Substitutions in a minibinder against an integrase-like protein

The starting design is an 84-residue minibinder that lays two helices against a mostly helical surface of its target, an integrase-like protein from Serpentinicella alkaliphila. All structures and effects on binding described here are computed predictions, not laboratory measurements.

Target sequence: MSQLLEKMKMDLTLNEYSPNTQKTYLDNVSHLSKHFAKPPGLLTEDDIRDYLFHSITVRKLSSSFVNTAYSAIKFFFETTLGRDWNM

Starting design: SIFQIEIKKFLIKLAKLTLEISKEMYPTVKKMLKNMDDDDDKKERKALEKEASDIEDFINFMEQELIKLEGELEELEAEEAANQ

Modelled complex:
Amino acid sequence: MSQLLEKMKMDLTLNEYSPNTQKTYLDNVSHLSKHFAKPPGLLTEDDIRDYLFHSITVRKLSSSFVNTAYSAIKFFFETTLGRDWNM
Amino acid sequence: SIFQIEIKKFLIKLAKLTLEISKEMYPTVKKMLKNMDDDDDKKERKALEKEASDIEDFINFMEQELIKLEGELEELEAEEAANQ
């Protein structure tokens, strides 16, 4: 797990997310990062669009997947990346 | 900070993308419901009805989320301008 994903895990724990939610959020960002072979901090809007569209149209994933993906990506960028730059 | 402003701008774009995708899914699910026979699999009809309701709720949530994010961006930009 990358240093940013380890930090995200710590942030999720500090914000009292359940273990199941932590796993789901971390898996989402990890799969997204691995899908494009990019570190999570370098993912772009186009990368995320392609991933979400592929997941829905090819993998037939539901609207709940889109909801969870948004929440996971928002948490990662807003909390984990946002706090990291205060150092 | 400039970095926090850029993150917020990214999240606004993400929210708009998520909303766009959800709005494209909704008519697809509604069309599938229209095309089902009355006495076909009731379980599948009920699942599609739940999916449509969930999409509608999520669209409403994301519209409110976008308003919130845009307000937060305005606050960050005002703070940055005041610090210059």

The binder's first helix supplies most of the interface. Its Phe3, Ile7 and Phe10 cover target Leu81, Phe77 and Ile48, its Leu14 meets target Tyr70 and Ile73, and its Ile21 and Met25 reach target Leu52 and Ile56. The second helix runs back alongside, touching target Ser63, Val66, Asn67, Tyr70 and Lys74. Each variant is made from, and compared with, the best design so far, called the working design.

E65D shortens a glutamate on the binder's second helix that rests against target Tyr70, hydrogen bonds to it and forms a salt bridge with target Lys74. Swap in aspartate and the binder is predicted to bind more strongly, so this becomes the working design. Asp65 keeps both polar interactions without leaning on the ring. Elsewhere, binder Phe10 gains target Thr44 and binder Leu14 gains target Ile48, while binder Met25 loses target Ile56 and binder Lys68 is no longer near the like charge of target Lys74. The shorter acid may let the helices settle more comfortably.

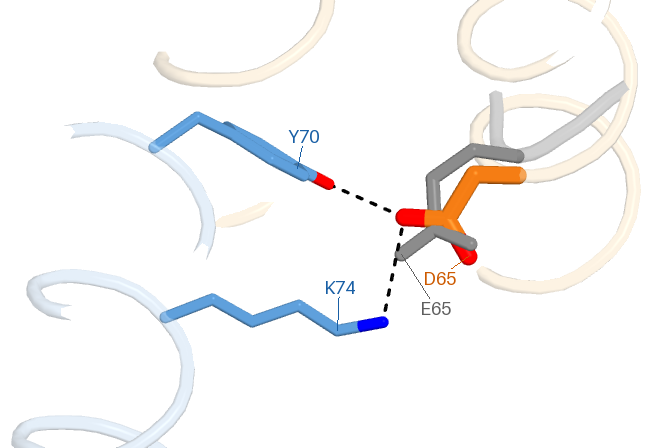
E65D beside target Tyr70 and Lys74, with the old side chain in gray, the new one in orange and target residues in blue. Throughout, dashed lines are the polar contacts of just the one model drawn; the description keeps to bonds found in a majority of the models.

F10S puts serine in place of a first-helix phenylalanine that touches target Thr44, Glu45, Ile48 and Phe77. The change sharply decreases predicted affinity, and Phe10 stays. Serine reaches only target Phe77, and a new contact between that residue and binder Leu11 does not compensate. A small polar group probably leaves bare much of the surface that the aromatic ring buries.

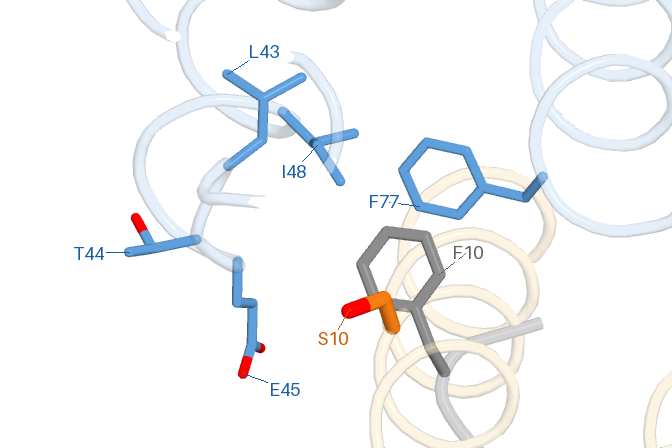
F10S with target Thr44, Glu45, Ile48 and Phe77.

E51Y replaces a second-helix glutamate that hydrogen bonds to both the side chain and backbone of target Ser63. The substitution pushes predicted binding downward and is dropped. Tyrosine instead bonds to the backbone of target Ile56 and lies against target Lys60. The whole binder shifts, making some new contacts but pulling its Leu14 off target Tyr70 and Ile73. Losing the Ser63 bonds is a likely cost, and the displacement may add to it.

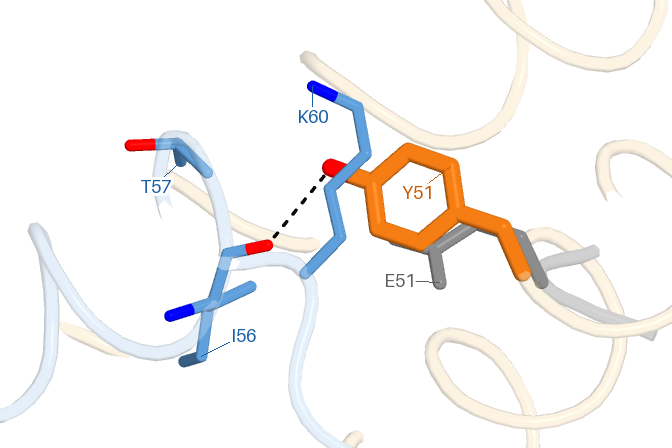
E51Y near target Ile56, Thr57 and Lys60, with the old binder laid onto the new pose.

E20V exchanges a first-helix glutamate, which forms a salt bridge with target Arg49 in the working design, for valine. This variant is about the same in modelled binding and is not carried forward. Valine finds no lasting partner, and binder Leu14 loses target Ile48. The bridge may be worth little, as is common when water competes for both charges.

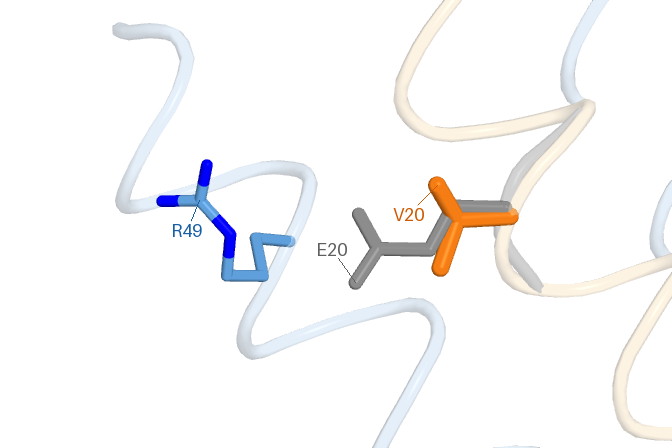
E20V and target Arg49.

L17H changes a first-helix leucine lying against target Ile48 and Arg49. With histidine swapped in, the binder is expected to bind much like the working design, which keeps its leucine. Histidine retains only the Arg49 contact. Binder Lys13 gains a salt bridge to target Glu45, binder Met25 and Phe61 meet target Ile56 and Tyr70 respectively, and binder Phe3 leaves target Leu81. These gains and losses may roughly cancel.

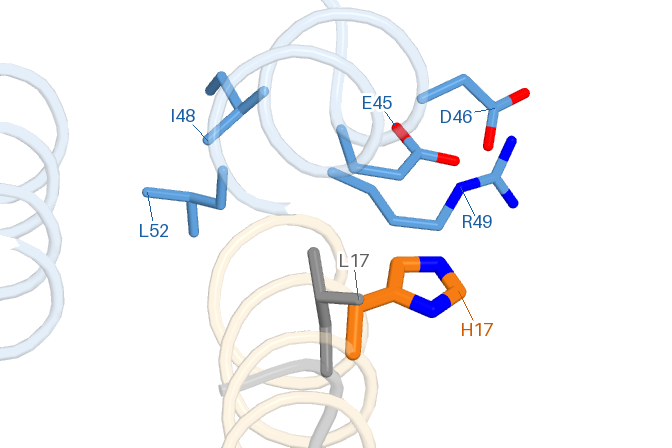
L17H among target Glu45, Ile48, Arg49 and Leu52.

E51D keeps the charge of the binder glutamate that bonds to target Ser63 but removes one methylene group. This change decreases computed affinity, so Glu51 remains. Aspartate only grazes the serine, and the hydrogen bonds disappear. Taken with the tyrosine variant, this suggests that the position needs an acceptor placed precisely at Ser63, and that negative charge alone is not enough.

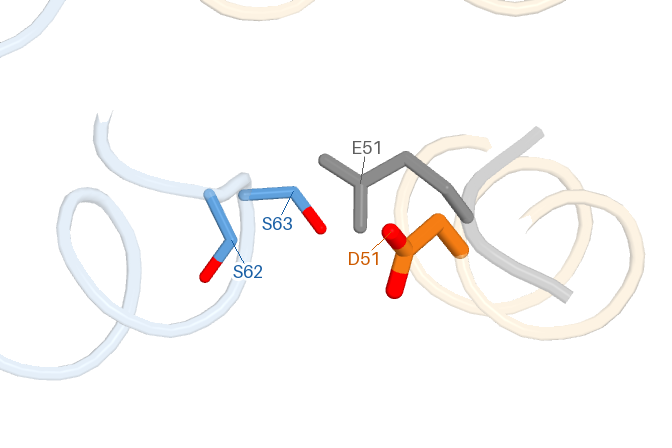
E51D next to target Ser62 and Ser63.

K13R substitutes arginine for a first-helix lysine that rests against target Glu45. Basically, predicted binding goes nowhere, and the lysine is retained. Arginine preserves the contact and adds a salt bridge to the same glutamate, while binder Phe3 loses target Leu81. The new charge pair may be too exposed to contribute much.

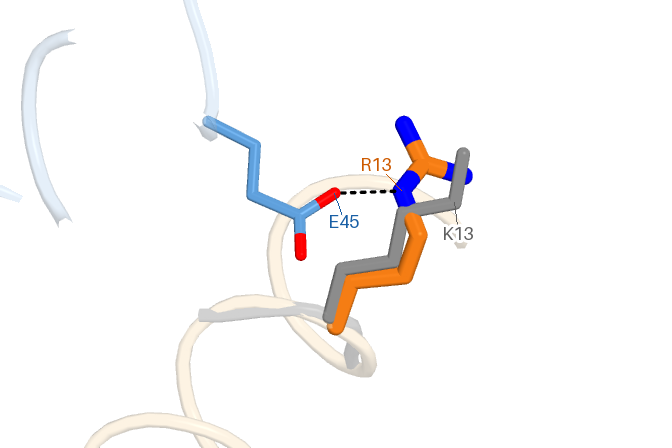
K13R and target Glu45.

K8T places threonine where a first-helix lysine forms a salt bridge with target Glu78. The variant is a weaker binder than the working design in the prediction and is set aside. Short and uncharged, threonine makes no sustained contact with the target. This bridge seems to matter more than the one at binder position 20, perhaps because the lysine also offsets repulsion between target Glu78 and nearby binder Glu72.

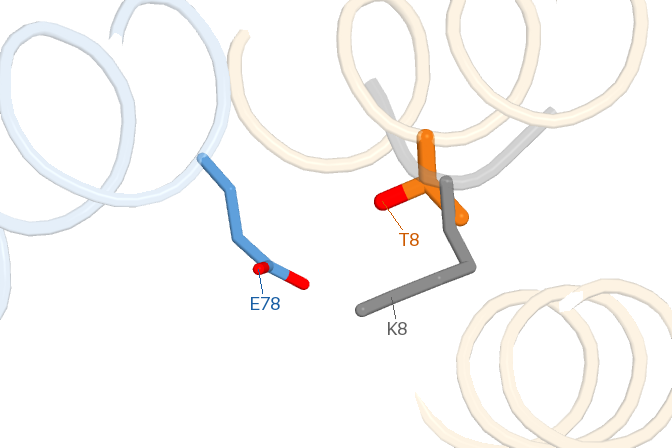
K8T and target Glu78.

F3H alters a phenylalanine near the start of the first helix, where it touches target Leu81. Swap in histidine and the binder ends up stronger in predicted binding, so F3H joins E65D in the working design. His3 hydrogen bonds to the backbone of target Leu81. At this edge of the interface, a ring that can satisfy a backbone polar group plausibly fits better than a purely hydrophobic one.

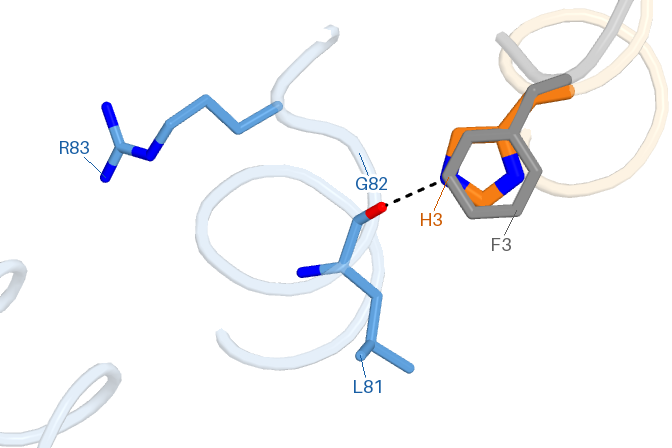
F3H beside target Leu81, Gly82 and Arg83.

L14A trims a first-helix leucine that sits among target Ile48, Tyr70 and Ile73. The change greatly decreases modelled affinity and is not kept. Alanine merely brushes Tyr70, although binder Leu11 picks up target Phe77. A methyl group probably leaves a cavity in the hydrophobic center of the interface.

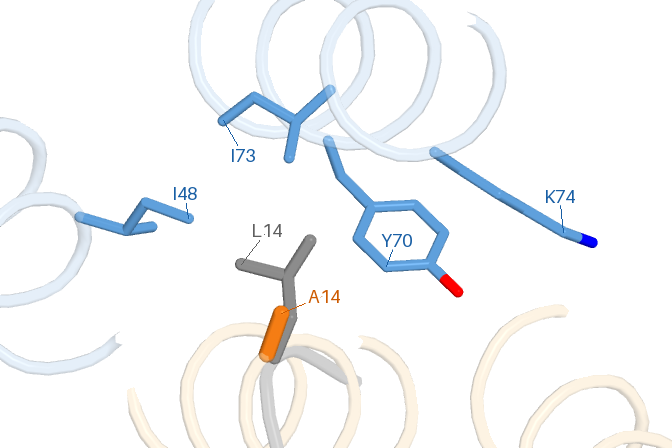
L14A with target Ile48, Tyr70, Ile73 and Lys74.

E24M introduces methionine farther along the first helix, replacing a glutamate with no stable target contact. It pushes predicted binding upward, and the working design now carries F3H+E24M+E65D. Met24 lies against target Phe53 and Ile56. Its long, flexible, nonpolar side chain appears to extend the interface over a hydrophobic patch that offers little to a carboxylate.

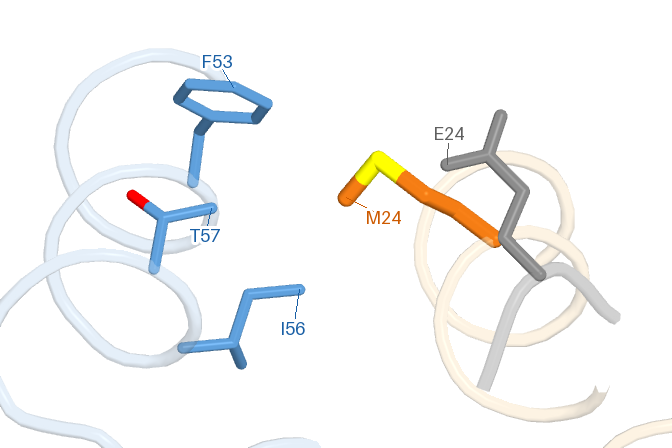
E24M near target Phe53, Ile56 and Thr57.

K13R is now made in this updated background, where binder Lys13 still touches target Glu45. The variant is essentially no different from the working design in computed binding, and Lys13 stays. Arginine again adds the salt bridge, this time with no contact lost elsewhere, which supports the inference that the bridge itself brings little.

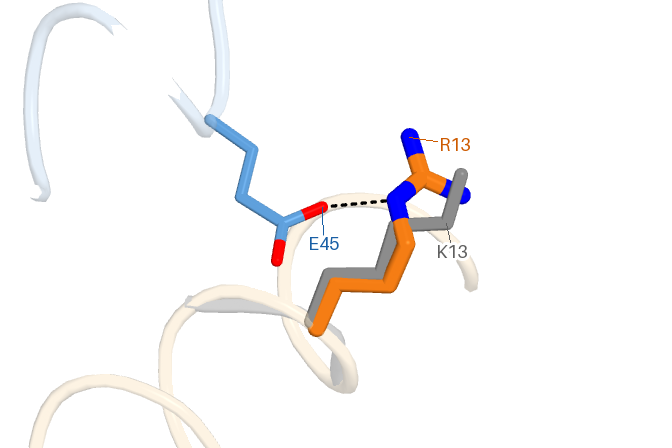
K13R alongside target Glu45.

L48T changes a leucine on the binder's second helix that has no regular contact with the target. Put threonine there and the binder is predicted to bind about as well as the working design, which is left unchanged. Threonine does not engage the target either, so the position's distance from the interface is the likely explanation.

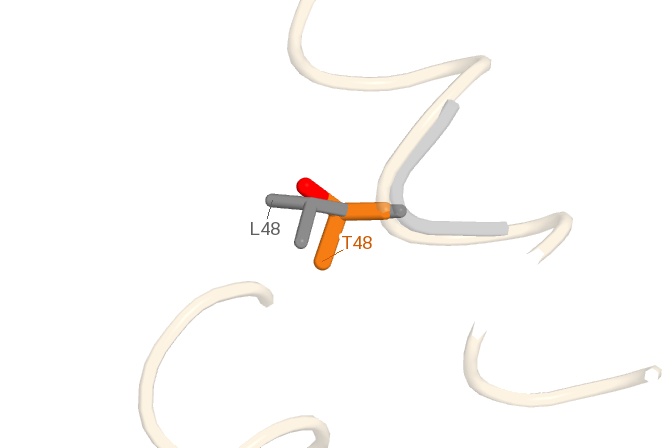
L48T on the binder, with no target residue close enough to be drawn.

L14S puts serine in place of the binder leucine that contacts target Ile48, Tyr70 and Ile73. Expected affinity decreases steeply, and Leu14 is retained. Serine has only glancing contact with target Glu45 and Ile48, while binder Thr18 gains target Leu52. Alanine and serine differ in polarity but fare similarly, pointing to lost hydrophobic bulk as the shared cause.

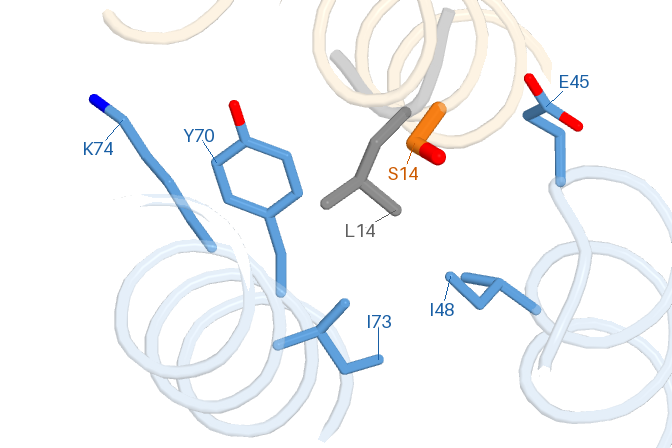
L14S among target Glu45, Ile48, Tyr70 and Ile73.

F61L replaces a second-helix phenylalanine that only skims target Tyr70. The substitution moves modelled binding downward and is discarded. Leucine has no persistent target contact, and the salt bridge between binder Asp65 and target Lys74 disappears. The ring, one helical turn from Asp65, may help hold that neighborhood in position.

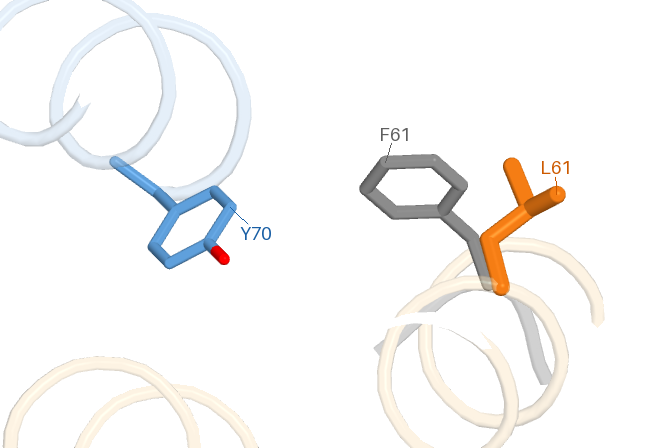
F61L and target Tyr70.

F61V puts a beta-branched valine in place of the same binder phenylalanine at the fringe of target Tyr70. This variant is a weaker predicted binder than the working design, so Phe61 stays. Valine also fails to engage the target, and the same bridge to target Lys74 is lost. Both aliphatic replacements suggest that the ring's size or shape provides support that hydrophobicity alone cannot.

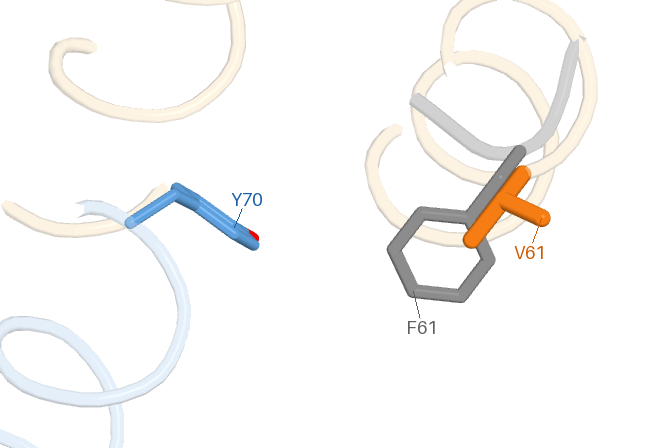
F61V and target Tyr70.

The best design overall is F3H+E24M+E65D. It is predicted to bind far better than the starting design, and its interface is modelled with confidence.

Final design: SIHQIEIKKFLIKLAKLTLEISKMMYPTVKKMLKNMDDDDDKKERKALEKEASDIEDFINFMEQDLIKLEGELEELEAEEAANQ

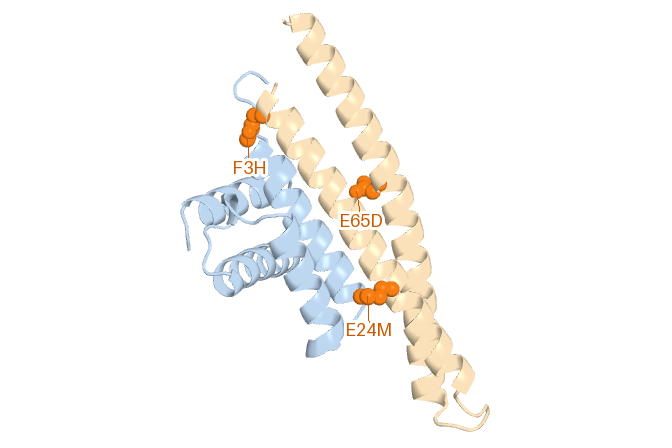
The final complex, with the target in pale blue, the binder in pale orange and the side chains of F3H+E24M+E65D as orange spheres.

Against this target, the predictions favor large hydrophobic side chains at the center of the first helix: binder Phe10 against target Ile48 and Phe77, and binder Leu14 among target Ile48, Tyr70 and Ile73. Small residues at these positions bring the largest predicted losses. Toward the ends of the interface, the predictions favor methionine at binder position 24 to cover target Phe53 and Ile56, and histidine at binder position 3 to bond with the backbone of target Leu81.

Among polar contacts, they favor side chains of suitable reach: the longer binder Glu51 for target Ser63, the shorter binder Asp65 for target Tyr70 and Lys74, and binder Lys8 for target Glu78. Binder Phe61 is worth keeping despite its slight direct contact, whereas binder positions 13, 17, 20 and 48 tolerate the substitutions tried. The predictions argue against hollowing out the hydrophobic center, giving up the bonds to target Ser63 or Glu78, and assuming that every added salt bridge will help.